Side-chain swaps in a nanobody against a copper chaperone

The target is a copper chaperone from Actinomycetes: MDQLVLSVPGISCDHCVNAISGSVGEVPGVSAVDVDLATRTVTVTGTADPAAIRSAIVHAGYEAA

The starting nanobody, numbered sequentially along its chain: QVQLVESGGGLVQAGGSLRLSCAASGFTSSIKSMAWFRRAPGKEREFVAAILWSIGYPFYTDSVKGRFTISRDHAKNTVSLQMNSLRPEDTAVYYCAADTRNRFSRIDEDYDYWGQGTRVTVSA

A model of the two together, with the target as the first chain:
């Protein structure tokens, strides 16, 4: 399994963290999701397509670098 | 440390229902998600369902979608698994687990705390 680390500078609160986790966790091939509020990063473990992960973050209302 | 205690297992006929419960105690403020895993005879432990602790967002393995519902009770630090339309293939020891590192994971090695398991047997 690979990890994808994405910068999501809009993360500012626990609600943001939970919204991103829920949306990204539903992407096919995602095995684990960690969202770090201090570093404003999303770490995704699994085989999911990076484009689908970025789309899930956008659907949650955030931009991903 | 976190302690997890499962209950609610038993013997049920196919098509029947059971409700499993898992009570968490100890240093529960570190929990980010809780999950149910199961181990069928002769098989490896597999992911069943998880729930994001703070907002109650559920995740399911495909084989249980529409039949199982995971939920949490804020006041009691309890997660439950309502199992409907049970099949003989659901026969397993069901384990409650808590993850303090990831927001959630389908990977059993990511879970730091485990219950002792509760046995569910579904007869044909």
């Amino acid at each position: 399994m690979d990890q994808l680390v994405l910068s999501v500078p809009g993360i500012s609160c626990d609600h943001c963290v939970n919204a991103i986790s829920g949306s990204v966790g539903e992407v096919p091939g995602v095995s684990a999701v960690d969202v770090d509020l201090a570093t404003r990063t999303v770490t995704v473990t699994g085989t999911a397509d990076p484009a689908a992960i970025r789309s899930a973050i956008v659907h949650a209302g955030y931009e991903a670098a | 440390q976190v302690q997890l205690v499962e209950s609610g297992g038993g013997l049920v006929q196919a098509g029947g229902s059971l409700r499993l419960s898992c009570a968490a105690s100890g240093f529960t403020s570190s929990i980010k998600s809780m999950a149910w895993f199961r181990r069928a005879p002769g098989k490896e432990r597999e992911f069943v369902a998880a729930i994001l602790w703070s907002i109650g967002y559920p995740f399911y393995t495909d084989s249980v979608k529409g039949r199982f519902t995971i939920s949490r009770d804020h006041a009691k630090n309890t997660v439950s698994l309502q199992m409907n339309s049970l099949r003989p293939e659901d026969t397993a020891v069901y384990y409650c687990a808590a993850d303090t590192r990831n927001r959630f994971s389908r990977i059993d090695e990511d879970y730091d705390y485990w219950g002792q398991g509760t046995r569910v047997t579904v007869s044909a």

All structures and binding effects here are computed, not measured.

Problem. Ile55→Glu/Arg103→Ile in the nanobody: keep or toss, binding-wise?

Solution. Keep; predicted binding improves, making this the best design so far. In CDR2, Glu55 retains isoleucine's contact with target Asn18 and adds a hydrogen bond to His15 on the same helix. In CDR3, Ile103 preserves a backbone hydrogen bond with target Val33 and still touches Val17 and Asp34, but trades Ser21 for packing against Val33 and Val35. A hydrophobic side chain plausibly suits these valines. Binder Lys32 also gains a salt bridge to target Asp34. Neither swap can take sole credit.

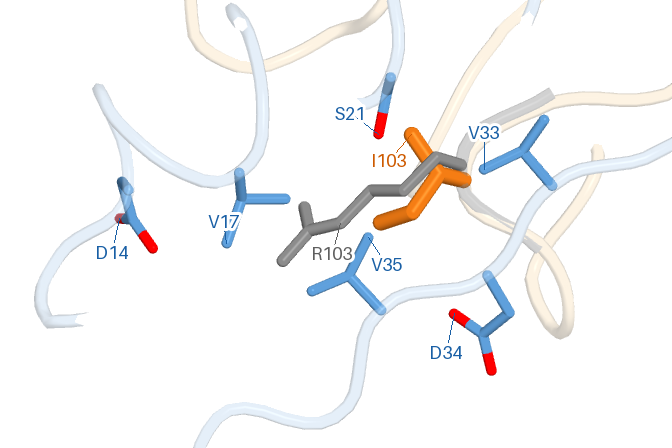
Arg103→Ile, with the old side chain gray, the new one orange, and target residues including Val17, Val33 and Val35 blue. Each close-up shows one of several predicted models, with close polar atoms joined by dashes; the text counts only contacts that most of the models share.

Problem. Gain, loss or no change from Leu52→Asn/Ile103→Leu/Ser105→Asn?

Solution. A large predicted loss. Beforehand, Leu52 touches target Asn18, Ile103 the target's valines, and Ser105 target Ala32. The mutant cannot be placed reliably on the target, so its contacts offer no explanation.

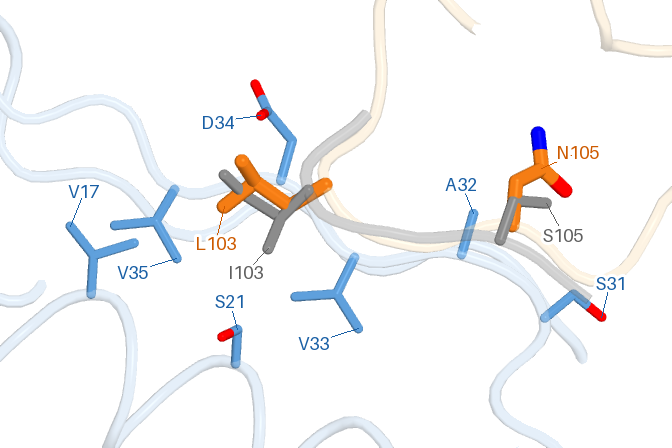
Ile103→Leu/Ser105→Asn beside target Val17, Ala32 and Val33.

Problem. What happens to binding with Ile103→Leu alone?

Solution. It is predicted to go down. Isoleucine's fit along target Val33 to Val35 gives way to an uncertain binding position. The two side chains are equal in size and similarly hydrophobic, so shape probably matters: isoleucine branches next to the backbone, which favors strand pairing.

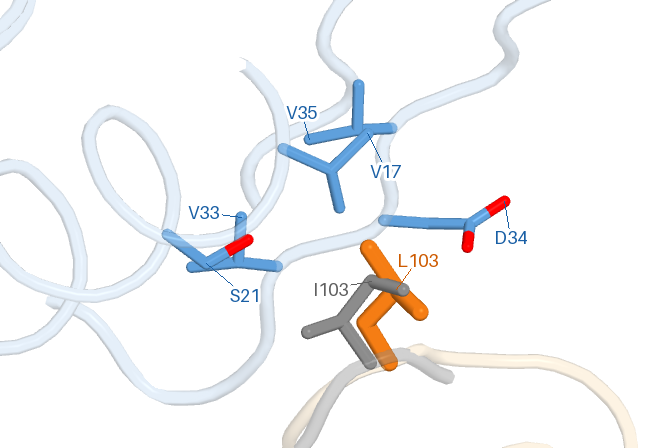
Ile103→Leu near target Val17, Val33, Asp34 and Val35.

Problem. Tighter or looser binding after Arg106→Met/Asp110→Thr?

Solution. Much looser, by prediction, with no dependable model of the complex. Arg106 hydrogen-bonds to the target backbone at Gly25 and Val30, whereas Asp110 only grazes target Ala32. Methionine's side chain cannot donate those bonds, a plausible cause that the double swap does not isolate.

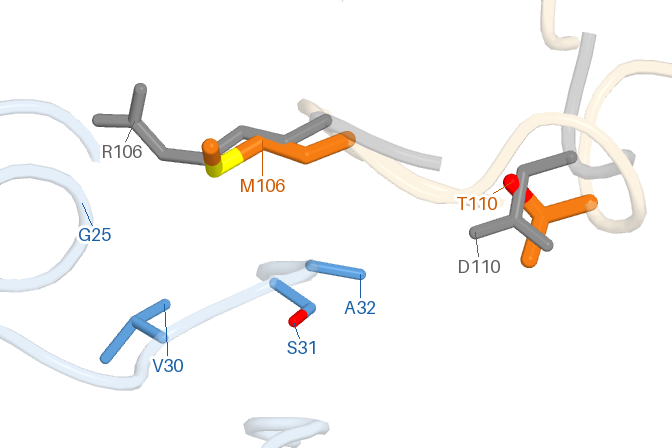
Arg106→Met/Asp110→Thr with target Gly25, Val30, Ser31 and Ala32.

Problem. Would Leu52→Ser/Phe104→Trp/Ser105→Leu bind better or worse than the best design so far?

Solution. Far worse, the prediction says. Leu52, against target Asn18, shrinks, while Phe104, against target Gly25 and Val33, and Ser105, against target Ala32, both grow. No convincing arrangement emerges to show which change hurts.

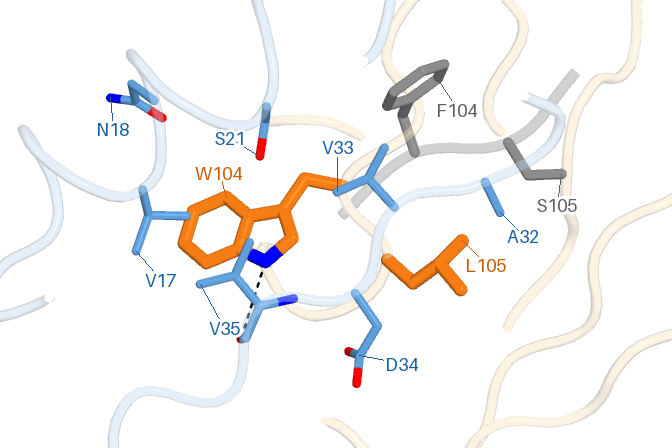
Phe104→Trp/Ser105→Leu near target Ser21, Ala32 and Val33.

Problem. If the Phe59→Asn mutant were made, would it lose grip on the target?

Solution. Yes, its grip is expected to loosen greatly. The Phe59 ring in CDR2 lies over target Gly22, Gly25 and Glu26, and without it the nanobody's placement becomes uncertain. Glycines leave a flat patch on the helix, which a broad ring probably covers better than a small polar amide.

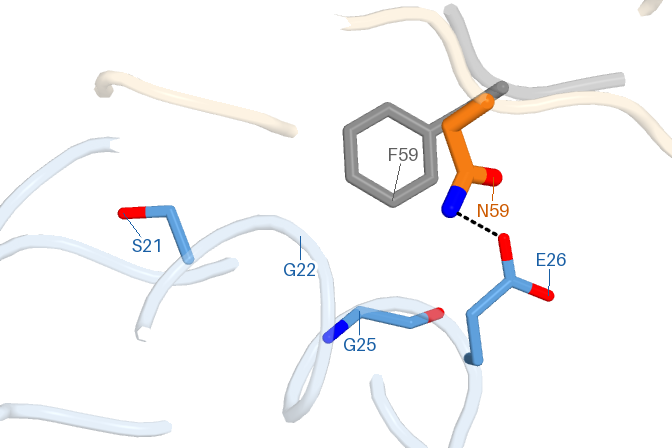
Phe59→Asn beside target Ser21, Gly22, Gly25 and Glu26.

Problem. Lys32→Arg/Gly56→Asp/Asp99→Ser: keep or toss?

Solution. Keep; modelled binding improves, and all three swaps carry forward. None of the new residues touches the target steadily, and Lys32's salt bridge to target Asp34 disappears. Elsewhere, binder Ser54 gains contact with target Asp14, and both it and Glu55 form hydrogen bonds to target Asn18. Binder Tyr57 loses its bond to target Glu26, and Phe59 leaves target Gly25. The benefit may be indirect, through a repositioned CDR2.

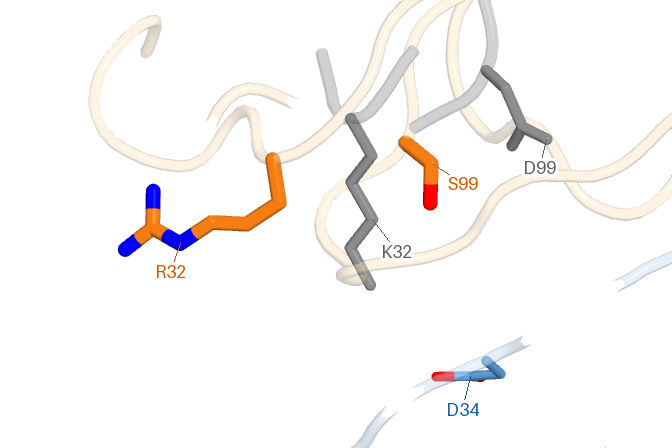
Lys32→Arg/Asp99→Ser with target Asp34.

Problem. Gain, loss or no change from Phe104→Trp?

Solution. Essentially no predicted change, so Phe104 stays. Tryptophan keeps the contact with target Gly25 and the backbone bond with Val33, and adds packing against Val30, Ser31 and Val33. However, binder Arg106 loses its hydrogen bond to target Val30, which may cancel the benefit.

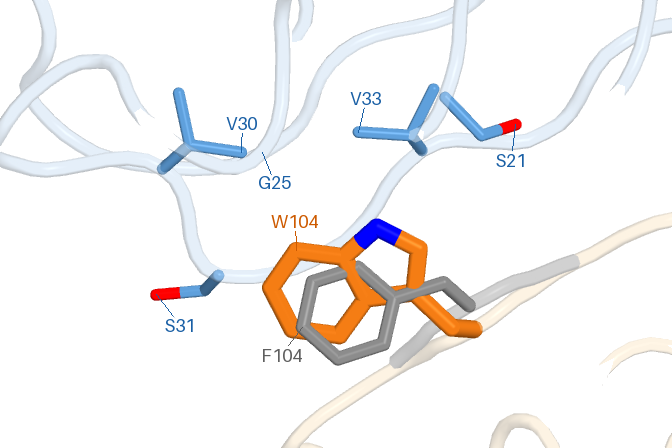
Phe104→Trp among target Gly25, Val30, Ser31 and Val33.

Problem. What happens to binding in the Asp110→Gly mutant?

Solution. It is predicted to rise sharply, and this becomes the best design so far. Asp110 only brushes target Ala32, and glycine makes no lasting contact. Yet binder Arg101 now rests against target Asp34 and Arg106 gains a hydrogen bond to the backbone of target Gly25, although Ile107 leaves target Met1. Removing a negative charge, or adding flexibility, may help CDR3 present its arginines.

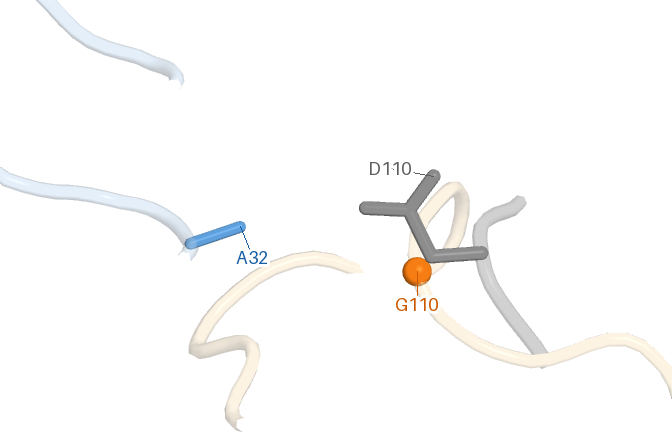
Asp110→Gly beside target Ala32.

Problem. Tighter or looser after Asn102→Ser/Phe104→Arg/Ile107→Leu?

Solution. Much looser, as computed. Ser102 keeps the backbone bond with target Val35 but loses asparagine's contact with target Val17. Leu107 touches target Ser31 as isoleucine does. Arg104 adds a salt bridge to target Glu26 and a bond to the Gly25 backbone, but binder Arg106 loses its own bond there, and Phe59 comes off target Ser21 and Gly22. The new arginine may displace more valuable contacts than it makes.

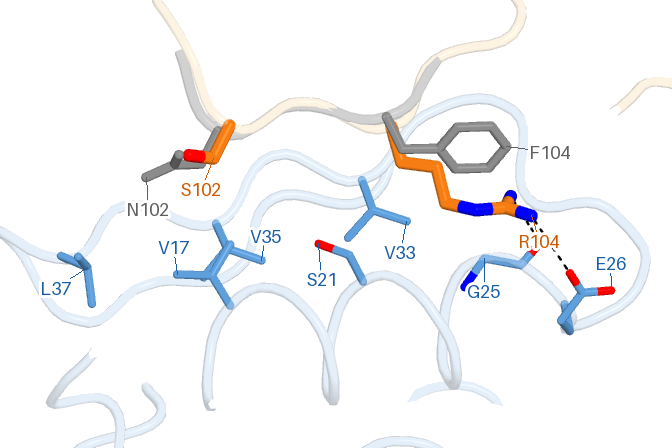
Asn102→Ser/Phe104→Arg with target Val17, Gly25, Glu26 and Val35.

Problem. Would Ile103→Ala/Arg106→Lys bind better or worse than the best design so far?

Solution. Far worse, by prediction. Ala103 still touches target Asp34, and Lys106 reproduces arginine's bonds to target Gly25, Val30 and Ser31. Binder Tyr57 loses contact with target Gly22, but the contacts hardly explain so large a drop.

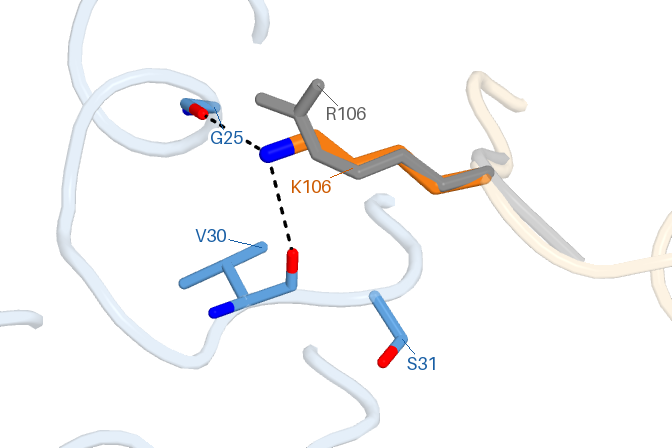
Arg106→Lys beside target Gly25, Val30 and Ser31.

Problem. Would the Leu52→Arg/Arg101→Ala mutant lose grip on the target?

Solution. Yes, its predicted grip loosens severely, leaving no trustworthy bound structure. Alanine cannot form Arg101's salt bridge to target Asp34, and a long, charged arginine may fit poorly where Leu52 skims target Val17, Asn18 and Ser21. Either swap could be responsible.

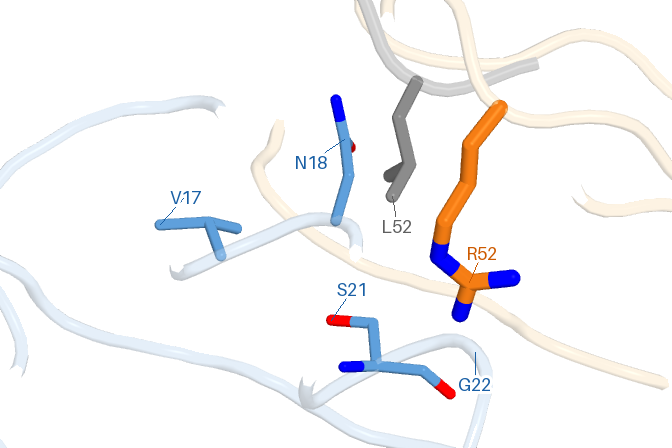
Leu52→Arg near target Val17, Asn18, Ser21 and Gly22.

Problem. Glu55→Val/Arg101→His/Ile103→His: keep or toss?

Solution. Toss; computed binding worsens greatly, and the docking is unclear. Valine cannot make Glu55's hydrogen bond to target Asn18. Histidine, polar and mostly uncharged, is probably a poor substitute for both Arg101 and Ile103 against target Asp34.

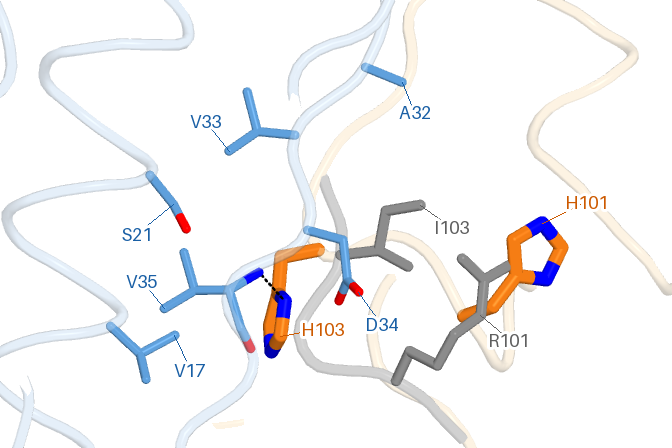
Arg101→His/Ile103→His with target Val17, Val33, Asp34 and Val35.

Problem. Gain, loss or no change from Leu52→Ser/Ser54→Lys/Tyr57→Asp?

Solution. A heavy predicted loss, with no settled binding position. Beforehand, Ser54 touches target Asp14 and bonds to Asn18, Tyr57 covers target Asn18 and Gly22, and Leu52 lies close by. Lysine may crowd this helix while the other swaps strip away packing surface.

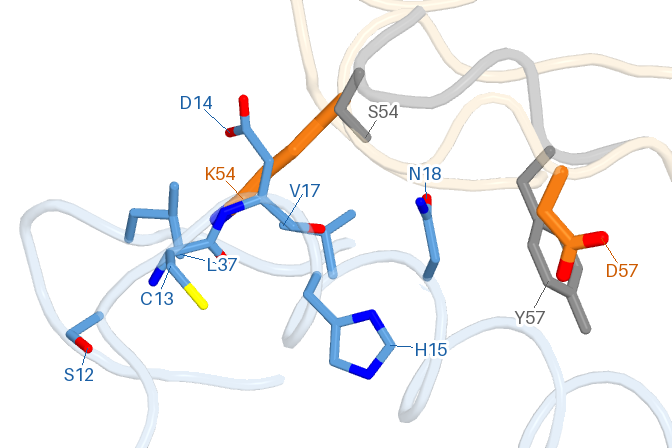
Ser54→Lys/Tyr57→Asp, laid onto the earlier design's pose, near target Asp14, His15 and Asn18.

Problem. What happens to binding with Ile103→Tyr/Phe104→Tyr?

Solution. It is expected to fall steeply. Ile103 meets target Asp34, while Phe104 covers target Gly25 and pairs with the Val33 backbone. Added bulk and hydroxyl groups may disturb that pairing, though the mutant's placement is too uncertain to tell.

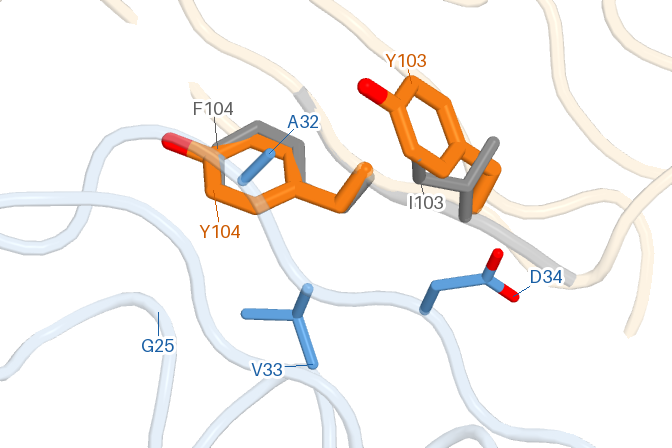
Ile103→Tyr/Phe104→Tyr beside target Gly25, Val33 and Asp34.

Problem. Tighter or looser after Phe59→Thr/Arg106→Gln?

Solution. Far looser in the prediction, which yields no reliable complex. Threonine lacks the ring that covers target Ser21 and Gly22, and glutamine, shorter than arginine and neutral, may fail to bridge target Gly25 and Val30. This agrees with the earlier losses involving both positions.

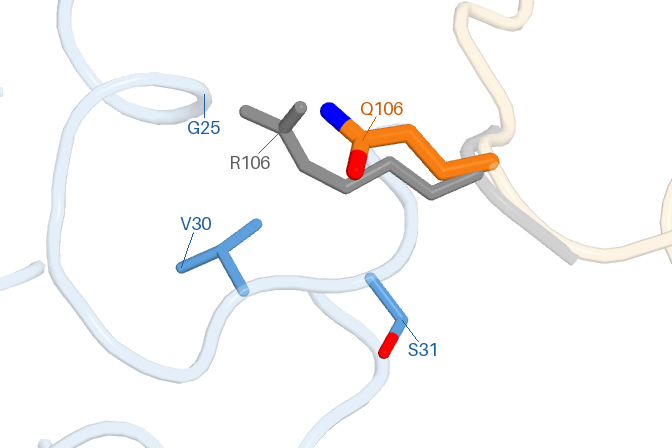
Arg106→Gln with target Gly25, Val30 and Ser31.

The best design overall, predicted to bind far better than the start, carries Lys32→Arg/Ile55→Glu/Gly56→Asp/Asp99→Ser/Arg103→Ile/Asp110→Gly.

Its sequence: QVQLVESGGGLVQAGGSLRLSCAASGFTSSIRSMAWFRRAPGKEREFVAAILWSEDYPFYTDSVKGRFTISRDHAKNTVSLQMNSLRPEDTAVYYCAASTRNIFSRIDEGYDYWGQGTRVTVSA

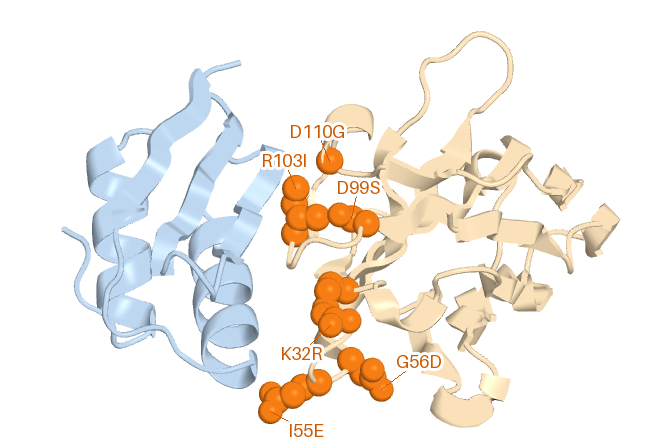
The final complex, with the target pale blue, the binder pale orange, and side chains that differ from the start as orange spheres.

Against this target, the predictions favor a CDR3 that pairs backbone to backbone with the exposed strand, joining binder Asn102, Phe104 and Arg106 to target Val35, Val33 and Ser31. They prefer isoleucine to leucine at binder position 103, accept phenylalanine or tryptophan at 104, and strongly prefer glycine to aspartate at 110. They also appear to favor Arg101 against target Asp34 and Arg106 against the backbone of target Gly25 and Val30, though that evidence comes from combined swaps.

In CDR2, the predictions favor a ring at 59 over the target's flat helix surface and, less certainly, another at 57, with hydrogen-bonding side chains at 54 and 55 facing target Asn18. They argue against small polar replacements for those rings, against replacing Ile103 or the two CDR3 arginines, and against adding contacts at the expense of established ones.